# Shaping a minibinder for a Mesorhizobium DUF4019 protein

The target was a DUF4019 domain-containing protein from Mesorhizobium: MLRTLLALWLAAFVAVGAGWARTPTDIEKQALSATVEEFKAAFGANDMGHVFGMTSPKILDYIATSSGLTIDQLQTQMQAAWADVQKRVTVESFRMDLAAVRYLEREDGTPYAFLPTETVMSVDKDGHKQRFVAHSQTLALLEGSQWYLVRVDEPKQLTIVRKIYPEFEKVEFPQGTMEALD

The starting design was a 65-residue minibinder with three helices: MSKEEEFILLLLSLLPPDGAAAIQAILFAYNGSGKIEVPDDFDEDSPDFIEDYAKVVAEDLEKAR

A model of the two together, with the target as the first chain:
């Protein structure tokens, strides 16, 4: 079953034409825009099961397998943990800037992208509410016809990404920043 | 904190863009940097990498409580 699906994917690549450099098609660009809007809608509705499902399934499989969990168990526990984090943190806004998207090419010609990302948050610490803005990059990975979204601005986040996608060993990921707001 | 909770806090810090930002905001409020404090001898090639990193994240967040 899984091998049959893999063979179908390999046949599709041969049918497209060997040796051609791939850039994002208009359909692929529109799919990324739809993915960004889908993420924003799911996040705004606090539908974290949907949000977590937009993370790379290869990364989720790696982490679930490493931890002895099924994907369903992993996602259930992530939703519970998010509810606990939200007792201390409110995300006031979250924006992935499609107008500033940077498309790049993987070794096999598949596009990937960096989306400049801004997150405004408030944290309750010792009765004080502090507001912060984070500027970061969201990595968009195209796997098959589906885009997936991953944050990549910390070295240990990259360690997992690079174990699964070894070609990213040579890719530099922009460092994120966080600043307090008054 | 249970191993399941430690692991899930790791995933929030690594995976969804909104979850990672939330974890960093807590750490920024606590330590002024928003960075997870990783020991100098941390072994990224360990077969226990995920579990070991989960402990690091959990310790940093416990200090922020």

The site on the target included a hydrophobic helical surface around F52, I63, M78 and W82, and strands bearing V91, F94, M121 and F132. It also took in a polar stretch from R151 to Q157, followed by the nonpolar I160 and I164. All structures and effects on binding described here were computed, not measured.

## Helices 1 and 2 and the rest of the scaffold

The binder with L14W and A20D was predicted to bind less avidly than the starting design. These mutations put a bulky indole in helix 1 and a negative charge in helix 2. Neither design could be placed reliably on the target, so no contacts explained the difference.

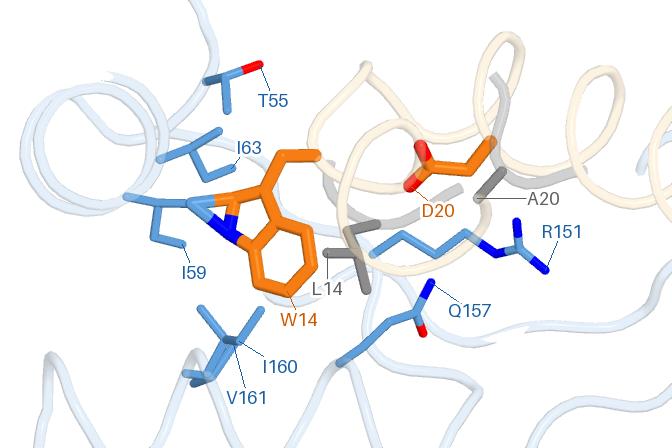
L14W and A20D near target I63, R151, Q157 and I160, with old side chains in gray, new ones in orange and target residues in blue. Dashes in these pictures mark polar contacts in a single prediction; the text goes by what most predictions agree on, which may be fewer bonds.

Versus the starting design, A21N with A22F was expected to bind about equally well. This variant did adopt a defined position. In its helix 2, N21 hydrogen-bonded to target R151, while F22 lay against target W82, V85, V89, V91 and M121. Plausible contacts alone did not amount to a gain, and the pair was not kept.

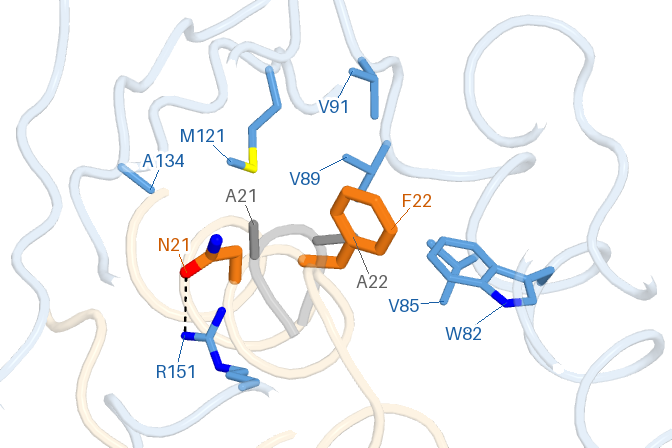
A22F and A21N with target W82, V89, M121 and R151.

I26K and E44L together likely made a poorer binder than the starting design. Helix 2 traded a hydrophobic side chain for a charged one, and a loop did the reverse. With no dependable placement for either design, the cause stayed open.

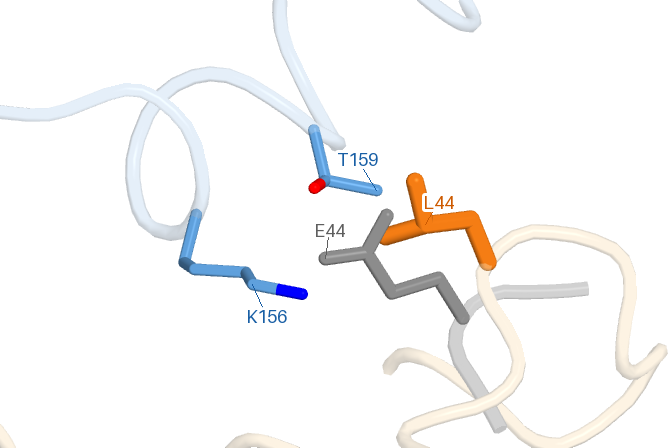
E44L beside target K156 and T159.

Predicted binding after L11D and A20D was worse than that of the starting design. The binding geometry was again uncertain. Carboxylates are costly to remove from water, so adding them to helices 1 and 2 may have been a poor match for a largely hydrophobic site.

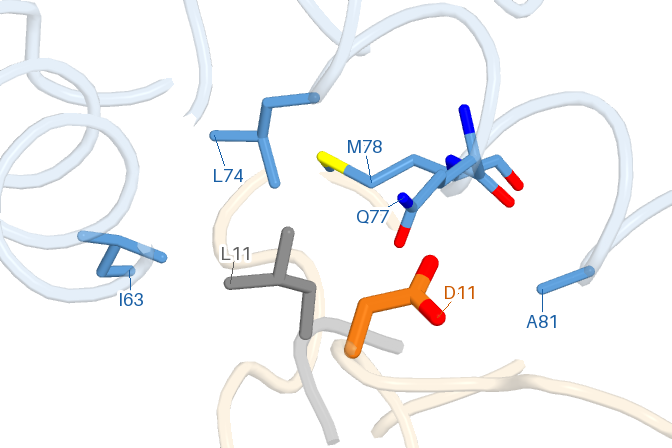
L11D among target I63, L74, Q77 and M78.

The binder with F7L and L61Y was predicted to bind more avidly than the starting design. It took up a defined position, with L7 in helix 1 against target S67, and Y61 in helix 3 touching target V85 and hydrogen-bonding to target D84. The smaller leucine may have let helix 1 settle, or the tyrosine may have supplied an anchor. Both mutations were carried forward.

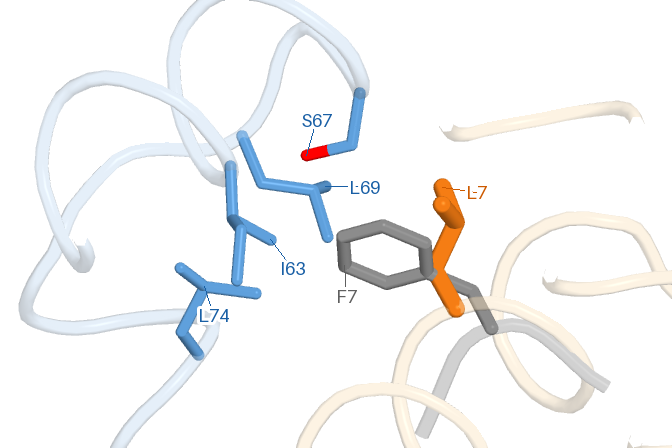
F7L with target I63, S67, L69 and L74.

## Around the turn into helix 2

Versus the best design so far, L14R with E44R bound worse in the prediction. Binder L14 had rested on target Q157 and I160, and loop residue E44 had formed a salt bridge with target K156. The variant had no reliable placement. Charge near the target isoleucine or repulsion from the lysine could each have been responsible.

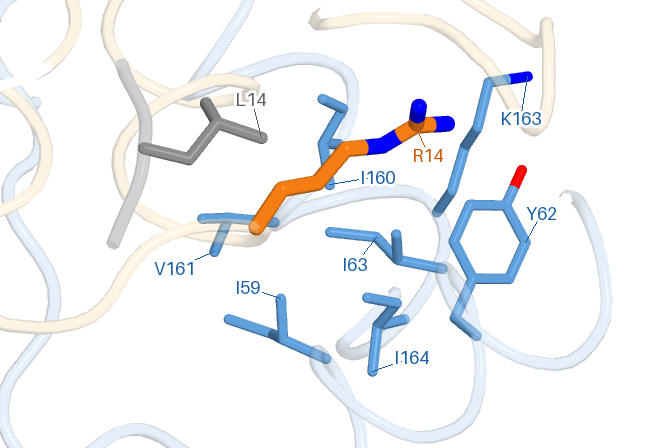
L14R, with the variant laid onto the earlier design's pose, near target I59, I63, I160 and I164.

D18K and E44P likely gave a poorer binder than the best design so far. D18, early in binder helix 2, had touched target F43 and F94, and the variant's position became uncertain. Proline could not keep the salt bridge to target K156, while lysine generally suits the start of a helix less well than aspartate.

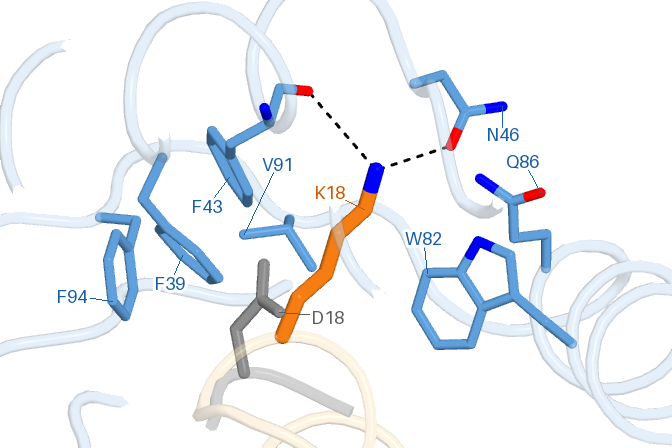
D18K with target F39, F43, V91 and F94.

Computed binding after P16G and A20G was far better than that of the best design so far. Loop residue P16 had leaned on target F39, and A20 in helix 2 on target R151. The glycines only grazed these residues, but binder L15, P17 and D18 gained contacts with target V51, M96 and V91, respectively. Less bulk and a freer backbone may have let the whole turn seat more closely. Both mutations were kept, although binder Y61 lost its contacts with target D84 and V85.

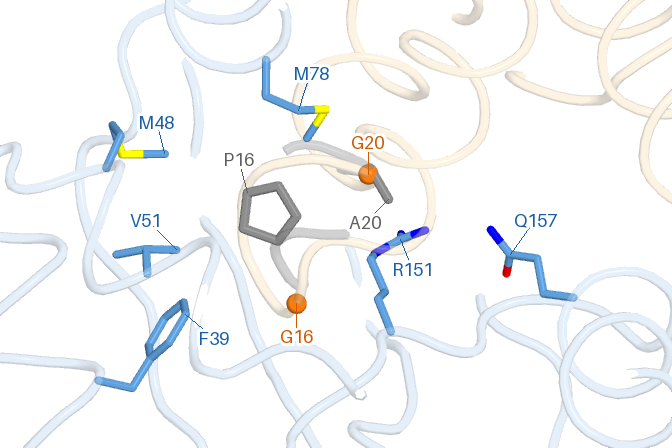
P16G and A20G near target F39, V51 and R151.

## The helical faces and their polar rim

The binder with I8V and I50V was expected to bind less avidly than the best design so far. Position 8 in helix 1 lost target L74, and position 50 in helix 3 lost target I164. Despite some new contacts elsewhere, binder L11 and L12 also left target M78. Valine is one carbon smaller than isoleucine and may have lacked the reach at either position.

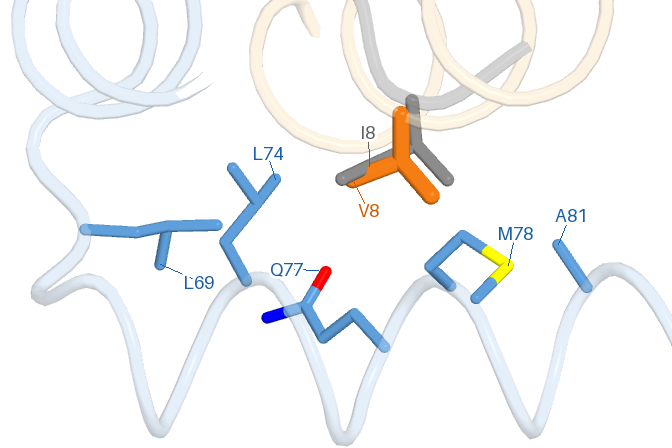
I8V beside target L74, Q77 and M78.

Versus the best design so far, L12I with Q24R was predicted to bind about equally well. In helix 1, I12 retained the contacts with target M78, A81 and W82. In helix 2, position 24 exchanged hydrogen bonds to target R151 and D153 for salt bridges to D153 and E154, while a few contacts disappeared elsewhere. The exchange appeared roughly even, and neither mutation was kept.

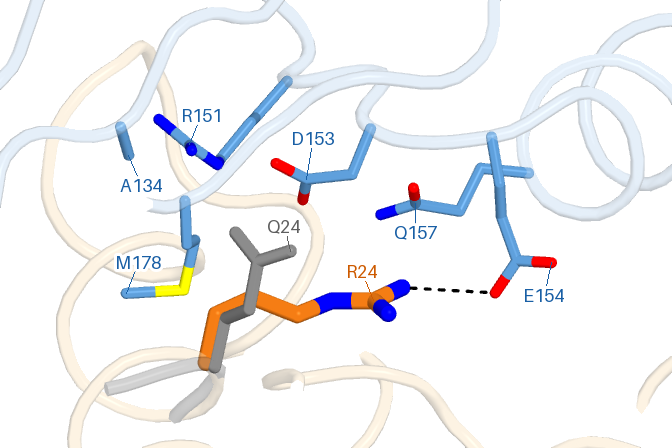
Q24R with target R151, D153, E154 and M178.

G20Q and I50P likely produced a far poorer binder than the best design so far. Binder G20 had skimmed target R151, and I50 had nestled against target Y62, I160 and I164. The variant could not be positioned with confidence. Glutamine may have crowded the approach of helix 2, and proline may have distorted helix 3.

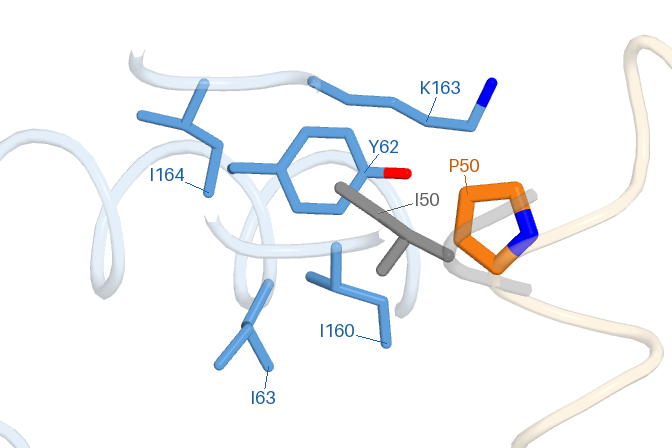
I50P near target Y62, I160 and I164.

Modelled binding after L11I and F28Y was worse than that of the best design so far. Position 11 in helix 1 still met target F52, L60, I63, L74 and M78, and position 28 in helix 2 still met target F132 and M178, so the direct contacts did not explain the result. Among shifts elsewhere, binder L7 lost target I63 and S66, and binder L12 lost target W82. The beta-branched isoleucine may have nudged helix 1.

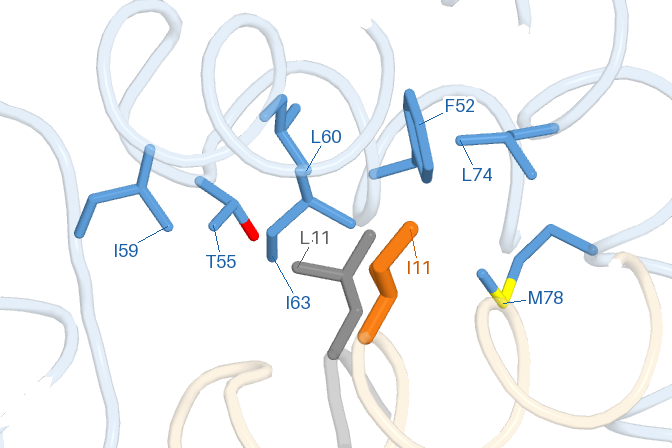
L11I among target F52, L60, I63, L74 and M78.

The binder with L11T and D18V was predicted to bind far less avidly than the best design so far. T11 kept target I63 and M78 but lost F52, L60 and L74, whereas V18 kept its partners and added target F39. A short, polar threonine in a hydrophobic pocket seemed the likelier cause, although the two mutations were not separated.

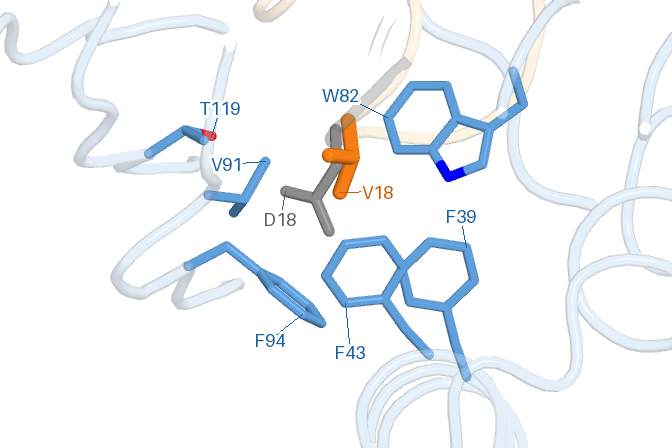
D18V with target F39, F43, V91 and F94.

Versus the best design so far, K3R with Y53R bound far worse in the model. K3 in helix 1 had hydrogen-bonded to the backbone of target S66. Y53 in helix 3 had hydrogen-bonded to target E154 and lain against target K156 and I160. No trustworthy placement remained. Replacing that ring with a positive charge beside a target lysine was the more drastic change, but K3R could have contributed.

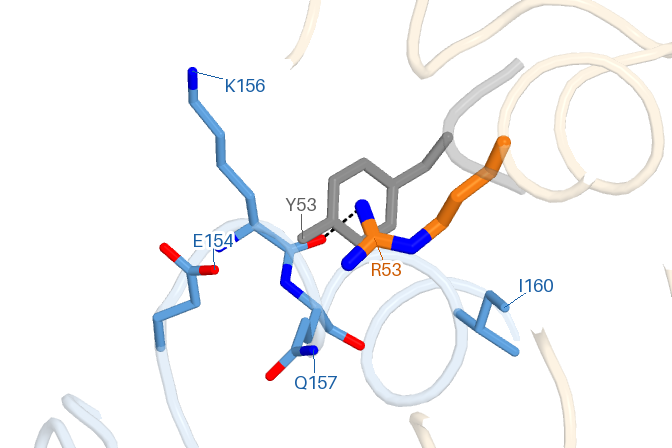
Y53R beside target E154, K156, Q157 and I160.

## The target's strands and hydrophobic pocket

D18E and F28Y likely left the binder on par with the best design so far. E18 kept target F43 and V91 and traded F94 for F39, while Y28 retained target F132 and M178. Neither was carried forward. The apparent tolerance of F28Y here suggested that L11I had caused the decline when those two were paired.

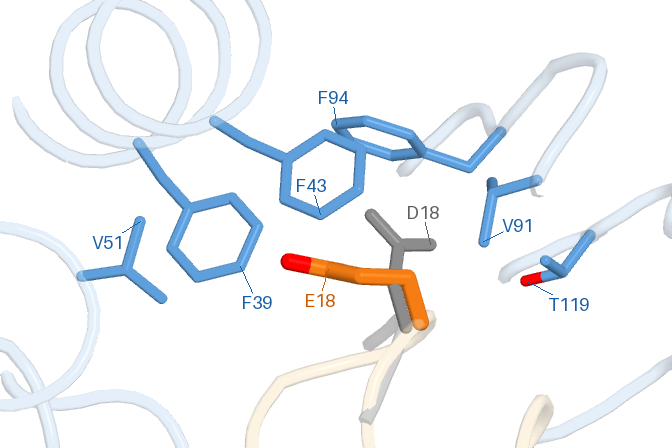
D18E with target F39, F43, V91 and F94.

Predicted binding after L15M and F28A was better than that of the best design so far. Loop residue L15 had touched only target V51, whereas M15 also reached F52, T55 and M78. A28 in helix 2 kept target F132 but gave up M178. The flexible, unbranched methionine plausibly filled hydrophobic space that leucine could not, though removing the ring may also have helped. Both mutations were kept.

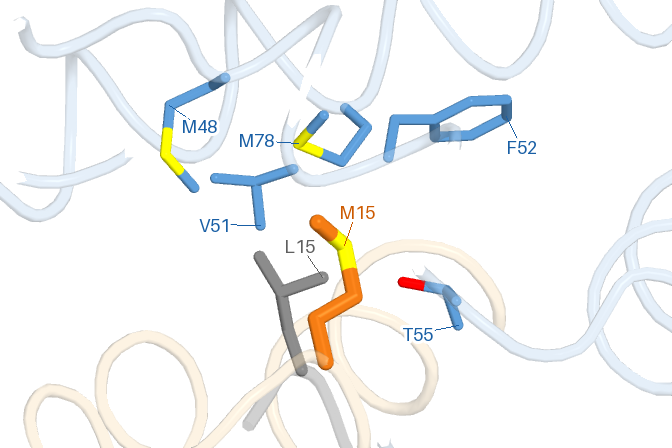
L15M among target V51, F52, T55 and M78.

The binder with L10F and A25V was expected to bind far less avidly than the best design so far. F10 in helix 1 added target I63 to its contact with I160, and V25 in helix 2 added target V123, F132 and M178 to M121. Binder Y61 also regained its former partners. However, binder L11 lost target F52, and binder L14 lost target V150 and I160. The extra bulk may have lifted these leucines off the surface, at a cost the new contacts did not repay.

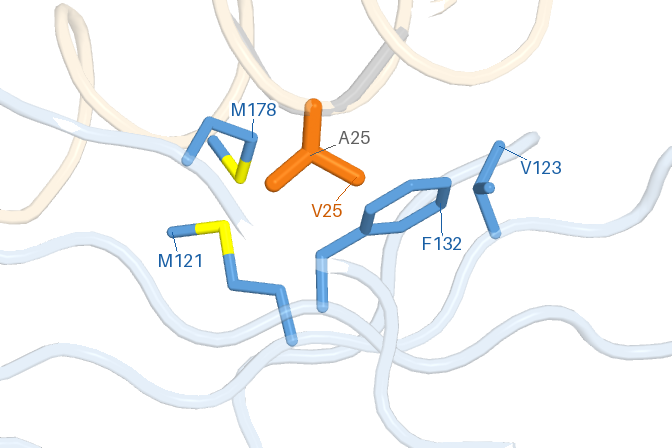
A25V with target M121, V123, F132 and M178.

## The whole interface

The best design overall carried F7L, L15M, P16G, A20G, F28A and L61Y. It had a confidently modelled interface and was predicted to bind far better than the starting design.

Its sequence was: MSKEEELILLLLSLMGPDGGAAIQAILAAYNGSGKIEVPDDFDEDSPDFIEDYAKVVAEDYEKAR

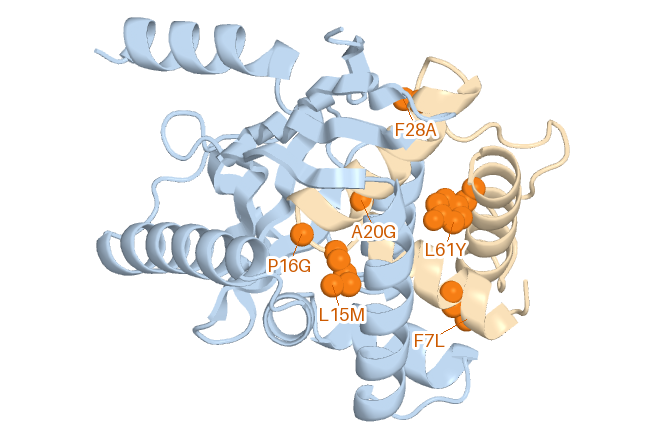
The final complex, with the target in pale blue, the binder in pale orange and side chains that differ from the start as orange spheres.

Because mutations came in pairs, preferences at single positions remained inferences. The predictions favored a hydrophobic center, with binder L11 and M15 against the target surface around F52 and M78, and binder L14 against target V150 and I160. Leucine or isoleucine served at binder position 12, while isoleucines at 8 and 50 fared better than valines. Glycines at 16 and 20 were favored together, apparently seating the turn, and position 18 accepted either acidic residue.

At the rim, the favored design paired binder Q24 with target R151 and D153, binder E44 with target K156, and binder Y53 with target E154. The predictions argued against polar or beta-branched residues at binder position 11, very large or charged ones at 14, larger side chains at 20, proline at 50, and added bulk at 10 and 25 together. Overall, they favored side chains that let the hydrophobic center sit closely over those that merely added contacts.